Client: Which surface does this antibody Fv cover on the KTSC domain-containing protein from Erythrobacteraceae?

Target: MLRATFSSSAISSASYNPVTGGLHIVFTSGRGYDFCGVPEAVWRGLCSAGSTGTFYNEVIRDHYQC

Starting Fv: VH: QVQLKESGPGLVAPSQSLSITCTVSGFSLTDSDVSWIRQPPGKGLEWLGVILIDGFTLYNSAFLSRLSISKDNSKSQVFLKMNSLQTDDTAIYYCVRDVLGTLDVWGAGTTVTVSS VL: DVLMTQTPLSLPVSLGDQASISCRSSQSLLSIYGENLLEWYLQKPGQSPQLLIYKGSNRFSGVPDRFSGSGSGTDFTLKINRVEAEDLGLYYCFQYLHFSETFGGGTKLEIK

Predicted structure:
């Protein structure tokens, strides 16, 4: 399980399982969700994003529903 | 006392847009998220999306292309806009206080009928 | 999307009966924090839904103790010990772990 925290964006933290492709995102409100079938490249992109909100809206949204 | 009240157009023609205003009282929009849920006649409940305390929005993918949620914290109002309405969008629309996923206080709902 | 299957669709009862409503999810609702992110709602005739049970088994404030929630993972049950007239209506289960959030199809509790 890989983990990251973020300090200046819409997402406060995320957890990724590279074996299953499971991604858990915690938004800055404290709201958390599971996403499914997420490639590791998307995880790495989230971790390096300048804006996690923009990255979510452009890359994750509508793509990895369970 | 926590309350949410939806105000919508009632009757809308097909292909037009829906706008609903949710006015909240007894809590601040900076302290709780607000979800939108609808119920078509004789059918079950359908989650549309949520606006988070910081204004970030998350949408059910089935509605993503035509749904927009926004809010004005200073007016205690949350707004739902849905484009390209069809007759199967006829439903009761609810705004709901959302505490980390728990839907603890519901508005009374507003009925929207899509008919020519 | 996570499919939430409720059984039965209609549950006719006599007042005073025990009622049991099942909700089954297509994926586990047990979060990484060990909580079942499943809720039960009641919609009485002509009213908006109201919260009964949160996180699988916790009664919401003001809900009578004849209501109880149980289960974990994929199988959940709502029980009503002795049905009263005010308990009639539509019961929904709801999951909010997996994106998008989804409701069950509903169970109608009615007098036979």
């Amino acid at each position: 399980m890989l983990r990251a925290t973020f300090s200046s964006s819409a997402i406060s933290s995320a957890s990724y399982n590279p074996v299953t492709g499971g991604l858990h995102i915690v938004f800055t409100s404290g709201r958390g969700y599971d996403f499914c079938g997420v490639p590791e490249a998307v995880w790495r992109g989230l971790c390096s994003a300048g804006s996690t909100g923009t990255f979510y809206n452009e890359v994750i949204r509508d793509h990895y529903q369970c | 006392q926590v309350q949410l009240k939806e105000s919508g157009p009632g009757l809308v023609a097909p292909s037009q847009s829906l706008s609903i205003t949710c006015t909240v009282s007894g809590f601040s929009l900076t302290d709780s998220d607000v979800s939108w849920i609808r119920q078509p006649p004789g059918k079950g409940l359908e989650w549309l999306g949520v606006i988070l305390i910081d204004g970030f929005t998350l949408y059910n993918s089935a509605f993503l292309s035509r749904l927009s949620i926004s809010k004005d914290n200073s007016k205690s109002q949350v707004f739902l806009k849905m484009n390209s309405l069809q007759t199967d969008d006829t439903a009761i629309y609810y705004c709901v206080r959302d505490v980390l996923g728990t839907l603890d206080v519901w508005g009374a709902g507003t009925t929207v009928t899509v008919s020519s | 999307d996570v499919l939430m299957t409720q059984t039965p669709l209609s549950l006719p009862v006599s007042l005073g009966d025990q009622a049991s409503i099942s909700c089954r999810s297509s994926q586990s609702l047990l979060s990484i924090y060990g909580e079942n992110l499943l809720e039960w709602y009641l919609q009485k005739p002509g009213q908006s839904p109201q919260l009964l049970i949160y996180k699988g088994s916790n009664r919401f404030s003001g809900v009578p103790d004849r209501f109880s929630g149980s289960g974990s993972g994929t199988d959940f049950t709502l029980k009503i010990n002795r049905v009263e007239a005010e308990d009639l209506g539509l019961y929904y289960c709801f999951q909010y772990l997996h994106f998008s959030e989804t409701f069950g199809g509903g169970t109608k509790l009615e007098i036979k």

Consultant: It covers strands bearing target Phe27, Arg31, Tyr33 and Asp34, nearby loops, and the helix around Tyr56. Each chain is numbered sequentially. All structures and outcomes here are computed, so real binding may differ.

Client: What does heavy-chain p.Leu52Phe + light-chain p.Tyr96His do?

Consultant: Leu52 rests against target Phe27, Ser29 and Arg31, while Tyr96 grazes target Gly32 and Tyr33. The variant scores below the starting baseline. Both replacements keep those contacts, leaving the loss unexplained.

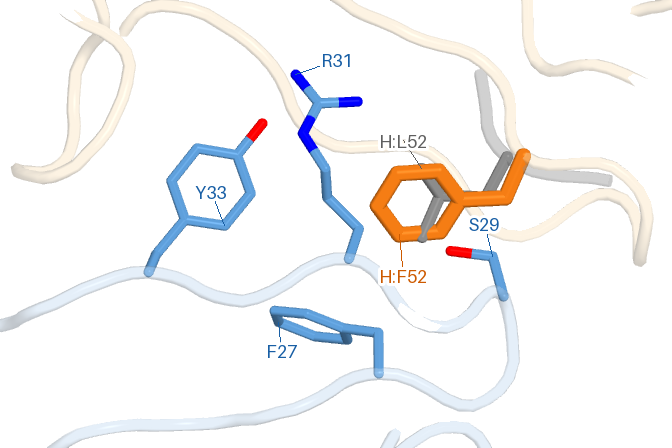
Heavy-chain p.Leu52Phe, old side chain gray and new orange, with target Phe27, Ser29, Arg31 and Tyr33 in blue. Each close-up shows one of several predicted models, with close polar atoms joined by dashes; the discussion ignores those that don't recur across predictions.

Client: And heavy-chain p.Leu100Ala + light-chain p.Leu97Asn?

Consultant: In the CDR3 loops, Leu100 contacts target Gly30, and Leu97 lies against target Asp34, their backbones hydrogen-bonded. This is a predicted gain and becomes the baseline. Ala100 only skims the target, while Asn97 keeps the backbone bond and adds another hydrogen bond to Asp34. An amide probably suits that carboxylate better than leucine, though contacts also shift elsewhere and neither substitution is isolated.

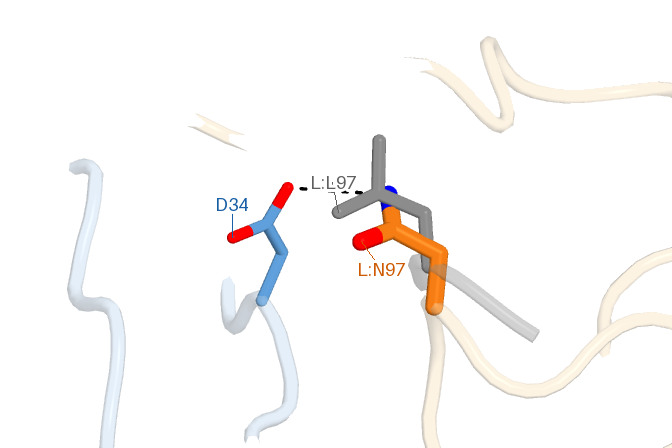
Light-chain p.Leu97Asn beside target Asp34.

Client: What about heavy-chain p.Phe56Met + p.Gly101Ile?

Consultant: Phe56, in CDR-H2, nestles among target Ala10, Phe27, Gly53, Tyr56 and Asn57; Gly101 brushes target Arg31. The predicted loss is large. Met56 misses Asn57, and Ile101 presses against Arg31. Losing the flat ring, crowding the arginine, or both could be responsible.

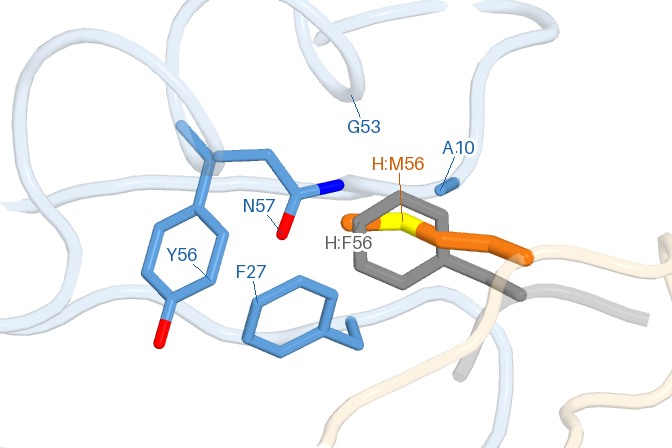
Heavy-chain p.Phe56Met with target Ala10, Phe27, Gly53, Tyr56 and Asn57.

Client: Heavy-chain p.Phe56Asn + p.Leu58Tyr?

Consultant: Leu58 shares target Phe27 and Tyr56 with Phe56 and also meets target Tyr33. The variant scores far below the baseline. It cannot be placed reliably, but a small amide and a bulky phenol may fit this hydrophobic patch poorly.

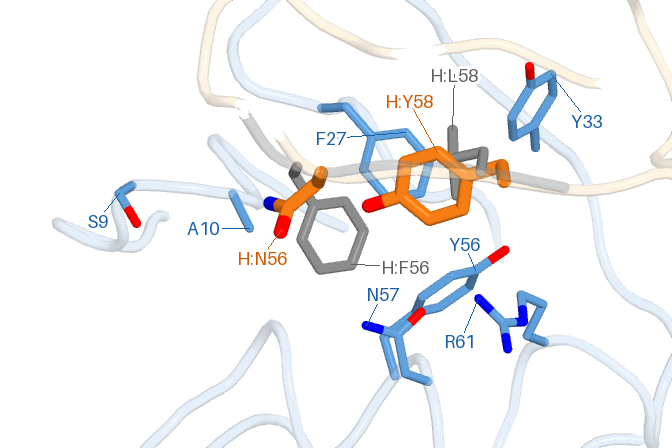
Heavy-chain p.Phe56Asn + p.Leu58Tyr with target Phe27, Tyr33 and Tyr56.

Client: How does heavy-chain p.Phe56Lys + p.Ala100Glu fare?

Consultant: Phe56 covers that patch, and Ala100 skims target Ser29 through Arg31. The variant is predicted to bind far more weakly. Its contacts are uncertain; burying new charges is a plausible cost.

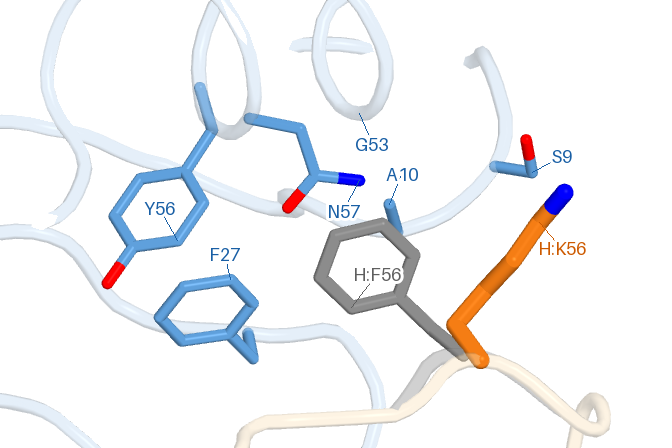
Heavy-chain p.Phe56Lys overlaid on the baseline pose, with target Ala10, Phe27 and Tyr56.

Client: And heavy-chain p.Asp54Ser + light-chain p.Phe99Pro?

Consultant: Asp54 hydrogen-bonds to target Thr28. Phe99 lies against target Tyr33 and Phe35, with a backbone bond to Gln65. The pair is predicted to stabilize the complex and joins the baseline. Ser54 keeps the Thr28 bond and also contacts target Ser9, hydrogen-bonding to its backbone. Pro99 retains both aromatic neighbours without the Gln65 bond. Serine may fit more closely, and proline may stiffen CDR-L3, but their contributions cannot be separated.

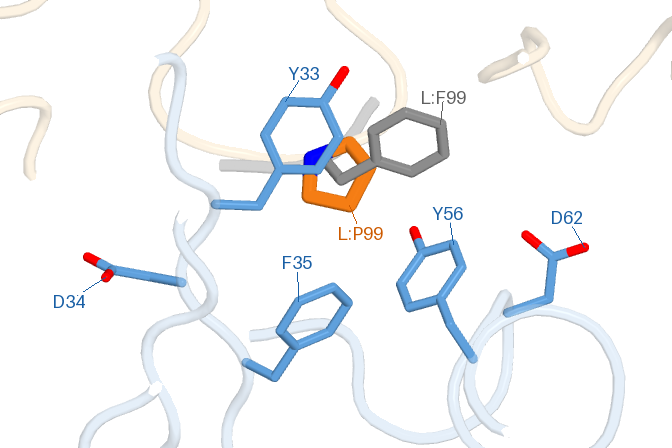
Light-chain p.Phe99Pro with target Tyr33, Asp34 and Phe35.

Client: Heavy-chain p.Leu58Arg + light-chain p.Glu101Lys?

Consultant: Leu58 sits on the aromatic patch; Glu101 forms a salt bridge with target Arg31 and a hydrogen bond with target Tyr33. A large predicted loss follows, with no dependable binding orientation. Lysine may repel Arg31, while the new arginine would bring charge among the rings.

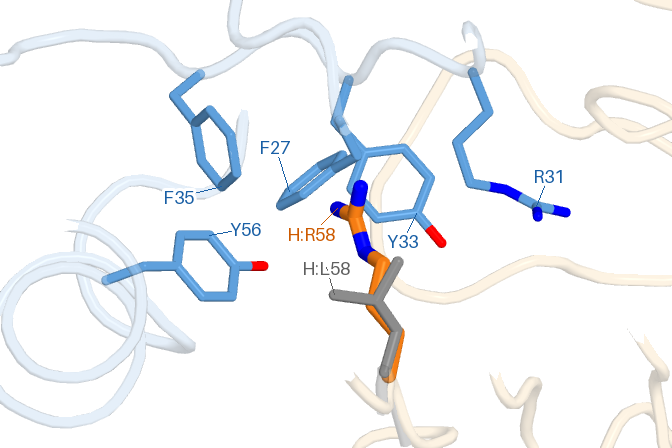
Heavy-chain p.Leu58Arg overlaid on the baseline pose, with target Phe27, Tyr33 and Tyr56.

Client: What about light-chain p.Ile32Arg + p.Tyr33Ile's neighbouring option, heavy-chain p.Leu52Thr + light-chain p.Tyr33Asn?

Consultant: Leu52 now leans on target Phe27, and light-chain Tyr33 grazes target His24 and Val26. The threonine and asparagine variant is predicted to bind more weakly. Thr52 only brushes target Thr28 and Ser29, and Asn33 hardly reaches His24. Less hydrophobic cover on Phe27 may contribute.

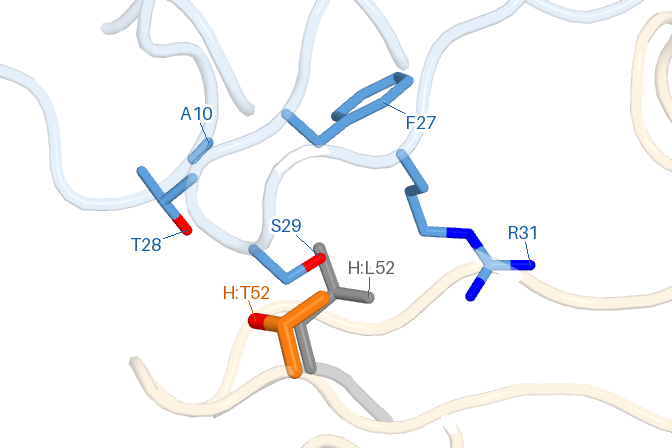
Heavy-chain p.Leu52Thr with target Phe27, Thr28 and Ser29.

Client: And light-chain p.Ile32Arg + p.Tyr33Ile?

Consultant: In CDR-L1, Ile32 rests on target His24, which light-chain Tyr33 touches lightly. The variant scores about level with the baseline, which stays. Arg32 gains a salt bridge to target Asp34 and hydrogen bonds to the target backbone at Leu23 and Phe35; Ile33 meets His24. The cost of desolvating and ordering arginine may offset its new bonds.

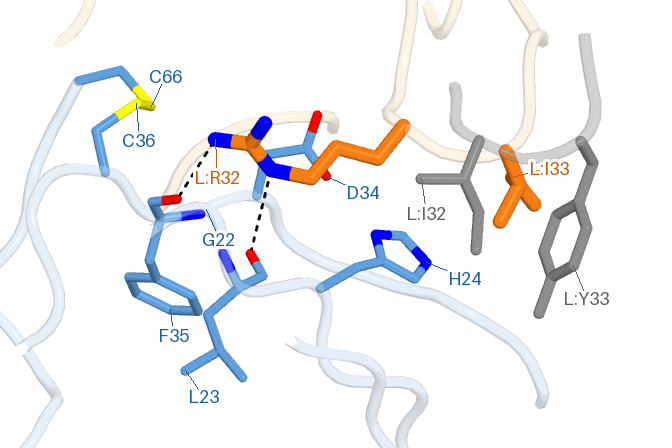
Light-chain p.Ile32Arg + p.Tyr33Ile with target Leu23, His24, Asp34 and Phe35.

Client: Heavy-chain p.Leu58Tyr + p.Gly101Asp?

Consultant: Leu58 contacts target Phe27, Tyr33 and Tyr56, and Gly101 borders target Arg31. The pair is predicted to destabilize the complex greatly, and its geometry is unresolved. Tyrosine may be too large, or aspartate may repel the binder's acids already surrounding Arg31.

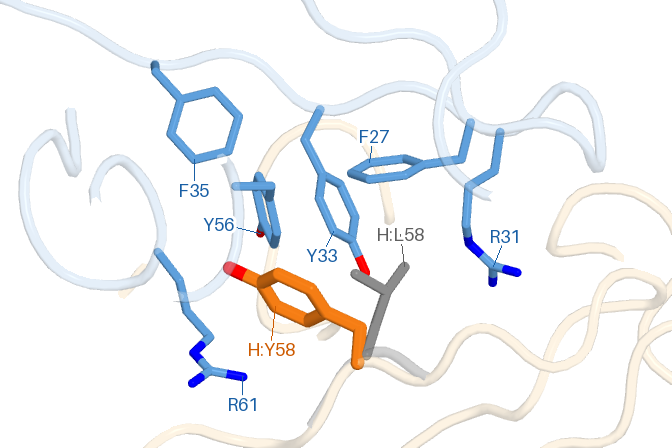
Heavy-chain p.Leu58Tyr overlaid on the baseline pose, with target Phe27, Tyr33 and Tyr56.

Client: What happens with heavy-chain p.Gly101Asn + light-chain p.Leu30Arg?

Consultant: Gly101 and Leu30 make glancing contact with target Arg31 and Asp34, respectively. This scores below the baseline. Asn101 presses on Arg31, while Arg30 forms no salt bridge with Asp34. Glycine's small size or flexibility may matter.

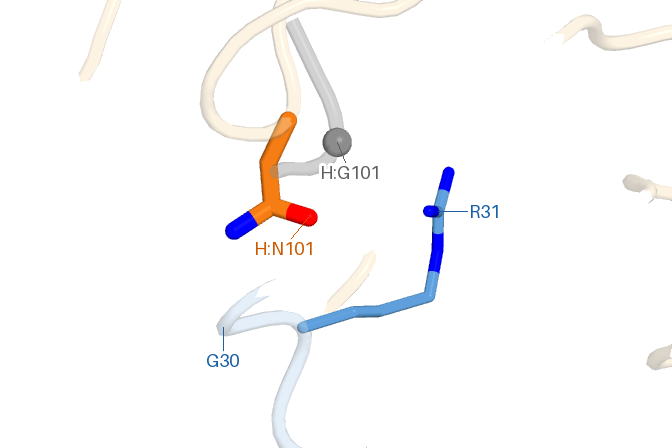
Heavy-chain p.Gly101Asn with target Gly30 and Arg31.

Client: Heavy-chain p.Leu52Asp + light-chain p.Tyr96Arg?

Consultant: Leu52 covers target Phe27, and Tyr96 skirts target Gly32 and Tyr33. Predicted binding is far weaker. Asp52 trades Phe27 for a hydrogen bond to target Thr28, and Arg96 lands near target Arg31. Lost packing and charge repulsion are both likely costs.

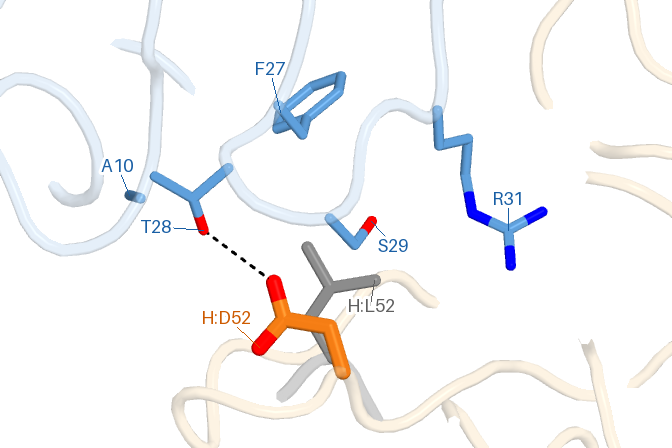
Heavy-chain p.Leu52Asp with target Phe27, Thr28 and Arg31.

Client: And heavy-chain p.Asp33Leu + p.Gly101His?

Consultant: Asp33, in CDR-H1, hydrogen-bonds to target Ser29 and pairs with target Arg31, which Gly101 grazes. The variant scores far below the baseline. No trustworthy arrangement emerges, but Arg31 would lose a charge partner and might be crowded by histidine.

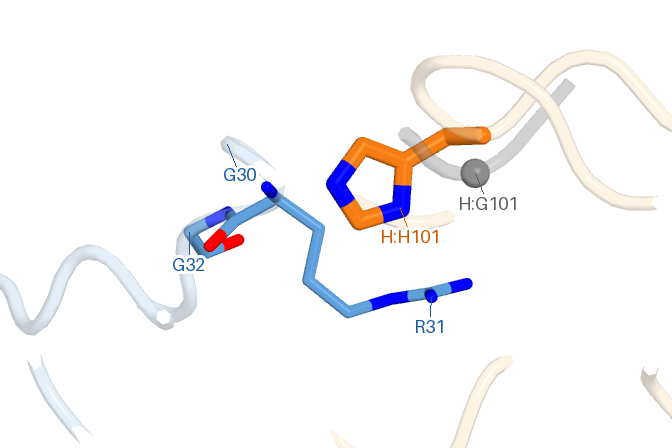
Heavy-chain p.Gly101His overlaid on the baseline pose, with target Gly30, Arg31 and Gly32.

Client: How about heavy-chain p.Phe56Leu + light-chain p.Tyr96Asp?

Consultant: Phe56 spans target Ala10, Phe27 and the helix; Tyr96 lightly meets target Gly32 and Tyr33. The result is a large predicted loss. Leu56 misses target Tyr56 and Asn57, heavy-chain Ser54 loses its hydrogen bonds, and Asp96 stays peripheral. Leucine may lack the ring's reach, although the added acid could also contribute.

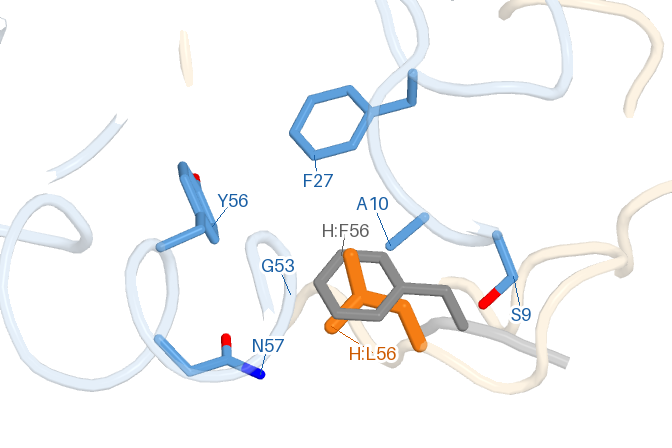
Heavy-chain p.Phe56Leu with target Phe27, Tyr56 and Asn57.

Client: Heavy-chain p.Asp33Asn + p.Leu52Thr?

Consultant: Asp33 engages target Ser29 and Arg31, and Leu52 touches target Phe27. The pair is predicted to destabilize the complex. Asn33 hydrogen-bonds to the Ser29 backbone and Thr52 to target Thr28, apparently too little to replace the salt bridge and hydrophobic packing.

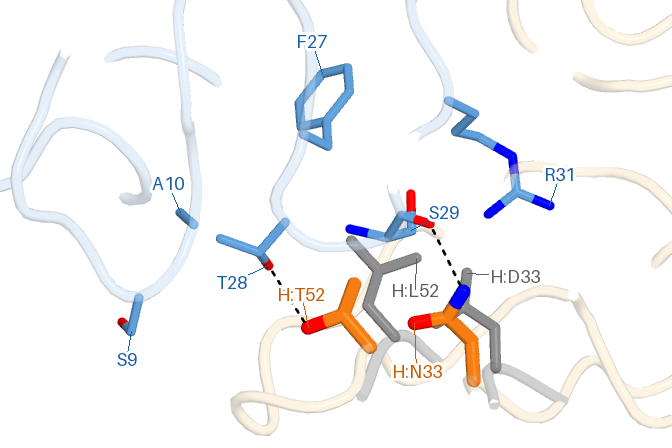
Heavy-chain p.Asp33Asn + p.Leu52Thr with target Phe27, Thr28, Ser29 and Arg31.

Client: Which design comes out best?

Consultant: The one carrying heavy-chain p.Asp54Ser + p.Leu100Ala and light-chain p.Leu97Asn + p.Phe99Pro. It is predicted to bind far more tightly than the start, with a confidently modelled interface.

Its sequence: VH: QVQLKESGPGLVAPSQSLSITCTVSGFSLTDSDVSWIRQPPGKGLEWLGVILISGFTLYNSAFLSRLSISKDNSKSQVFLKMNSLQTDDTAIYYCVRDVAGTLDVWGAGTTVTVSS VL: DVLMTQTPLSLPVSLGDQASISCRSSQSLLSIYGENLLEWYLQKPGQSPQLLIYKGSNRFSGVPDRFSGSGSGTDFTLKINRVEAEDLGLYYCFQYNHPSETFGGGTKLEIK

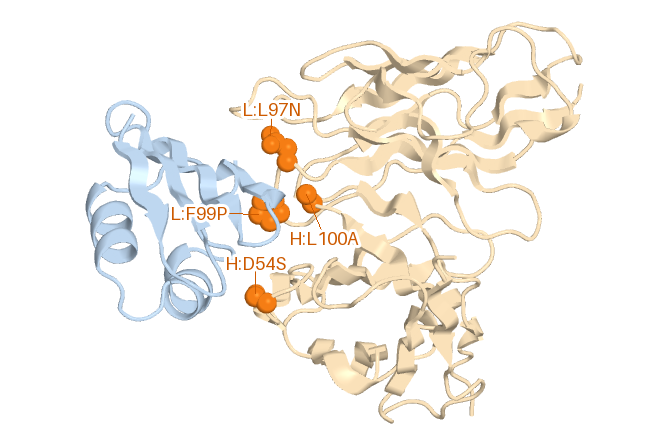
The whole final complex, target pale blue and binder pale orange, with substituted side chains as orange spheres.

Client: What does this target want from a binder?

Consultant: With the caution that substitutions come in pairs, the predictions favor hydrophobic cover around target Phe27 and Tyr56: phenylalanine at heavy-chain 56 and leucines at 52 and 58. They favor acids around target Arg31, namely heavy-chain Asp33 and Asp98 and light-chain Glu101, with small residues at heavy-chain 100 and 101. Heavy-chain Ser54 and light-chain Asn97 supply compact hydrogen-bonding groups, and light-chain Pro99 supplies nonpolar contact with target Tyr33 and Phe35. The predictions disfavor polar or charged replacements on the aromatic patch, positive charge or bulk near Arg31, and trading packing or salt bridges for hydrogen bonds.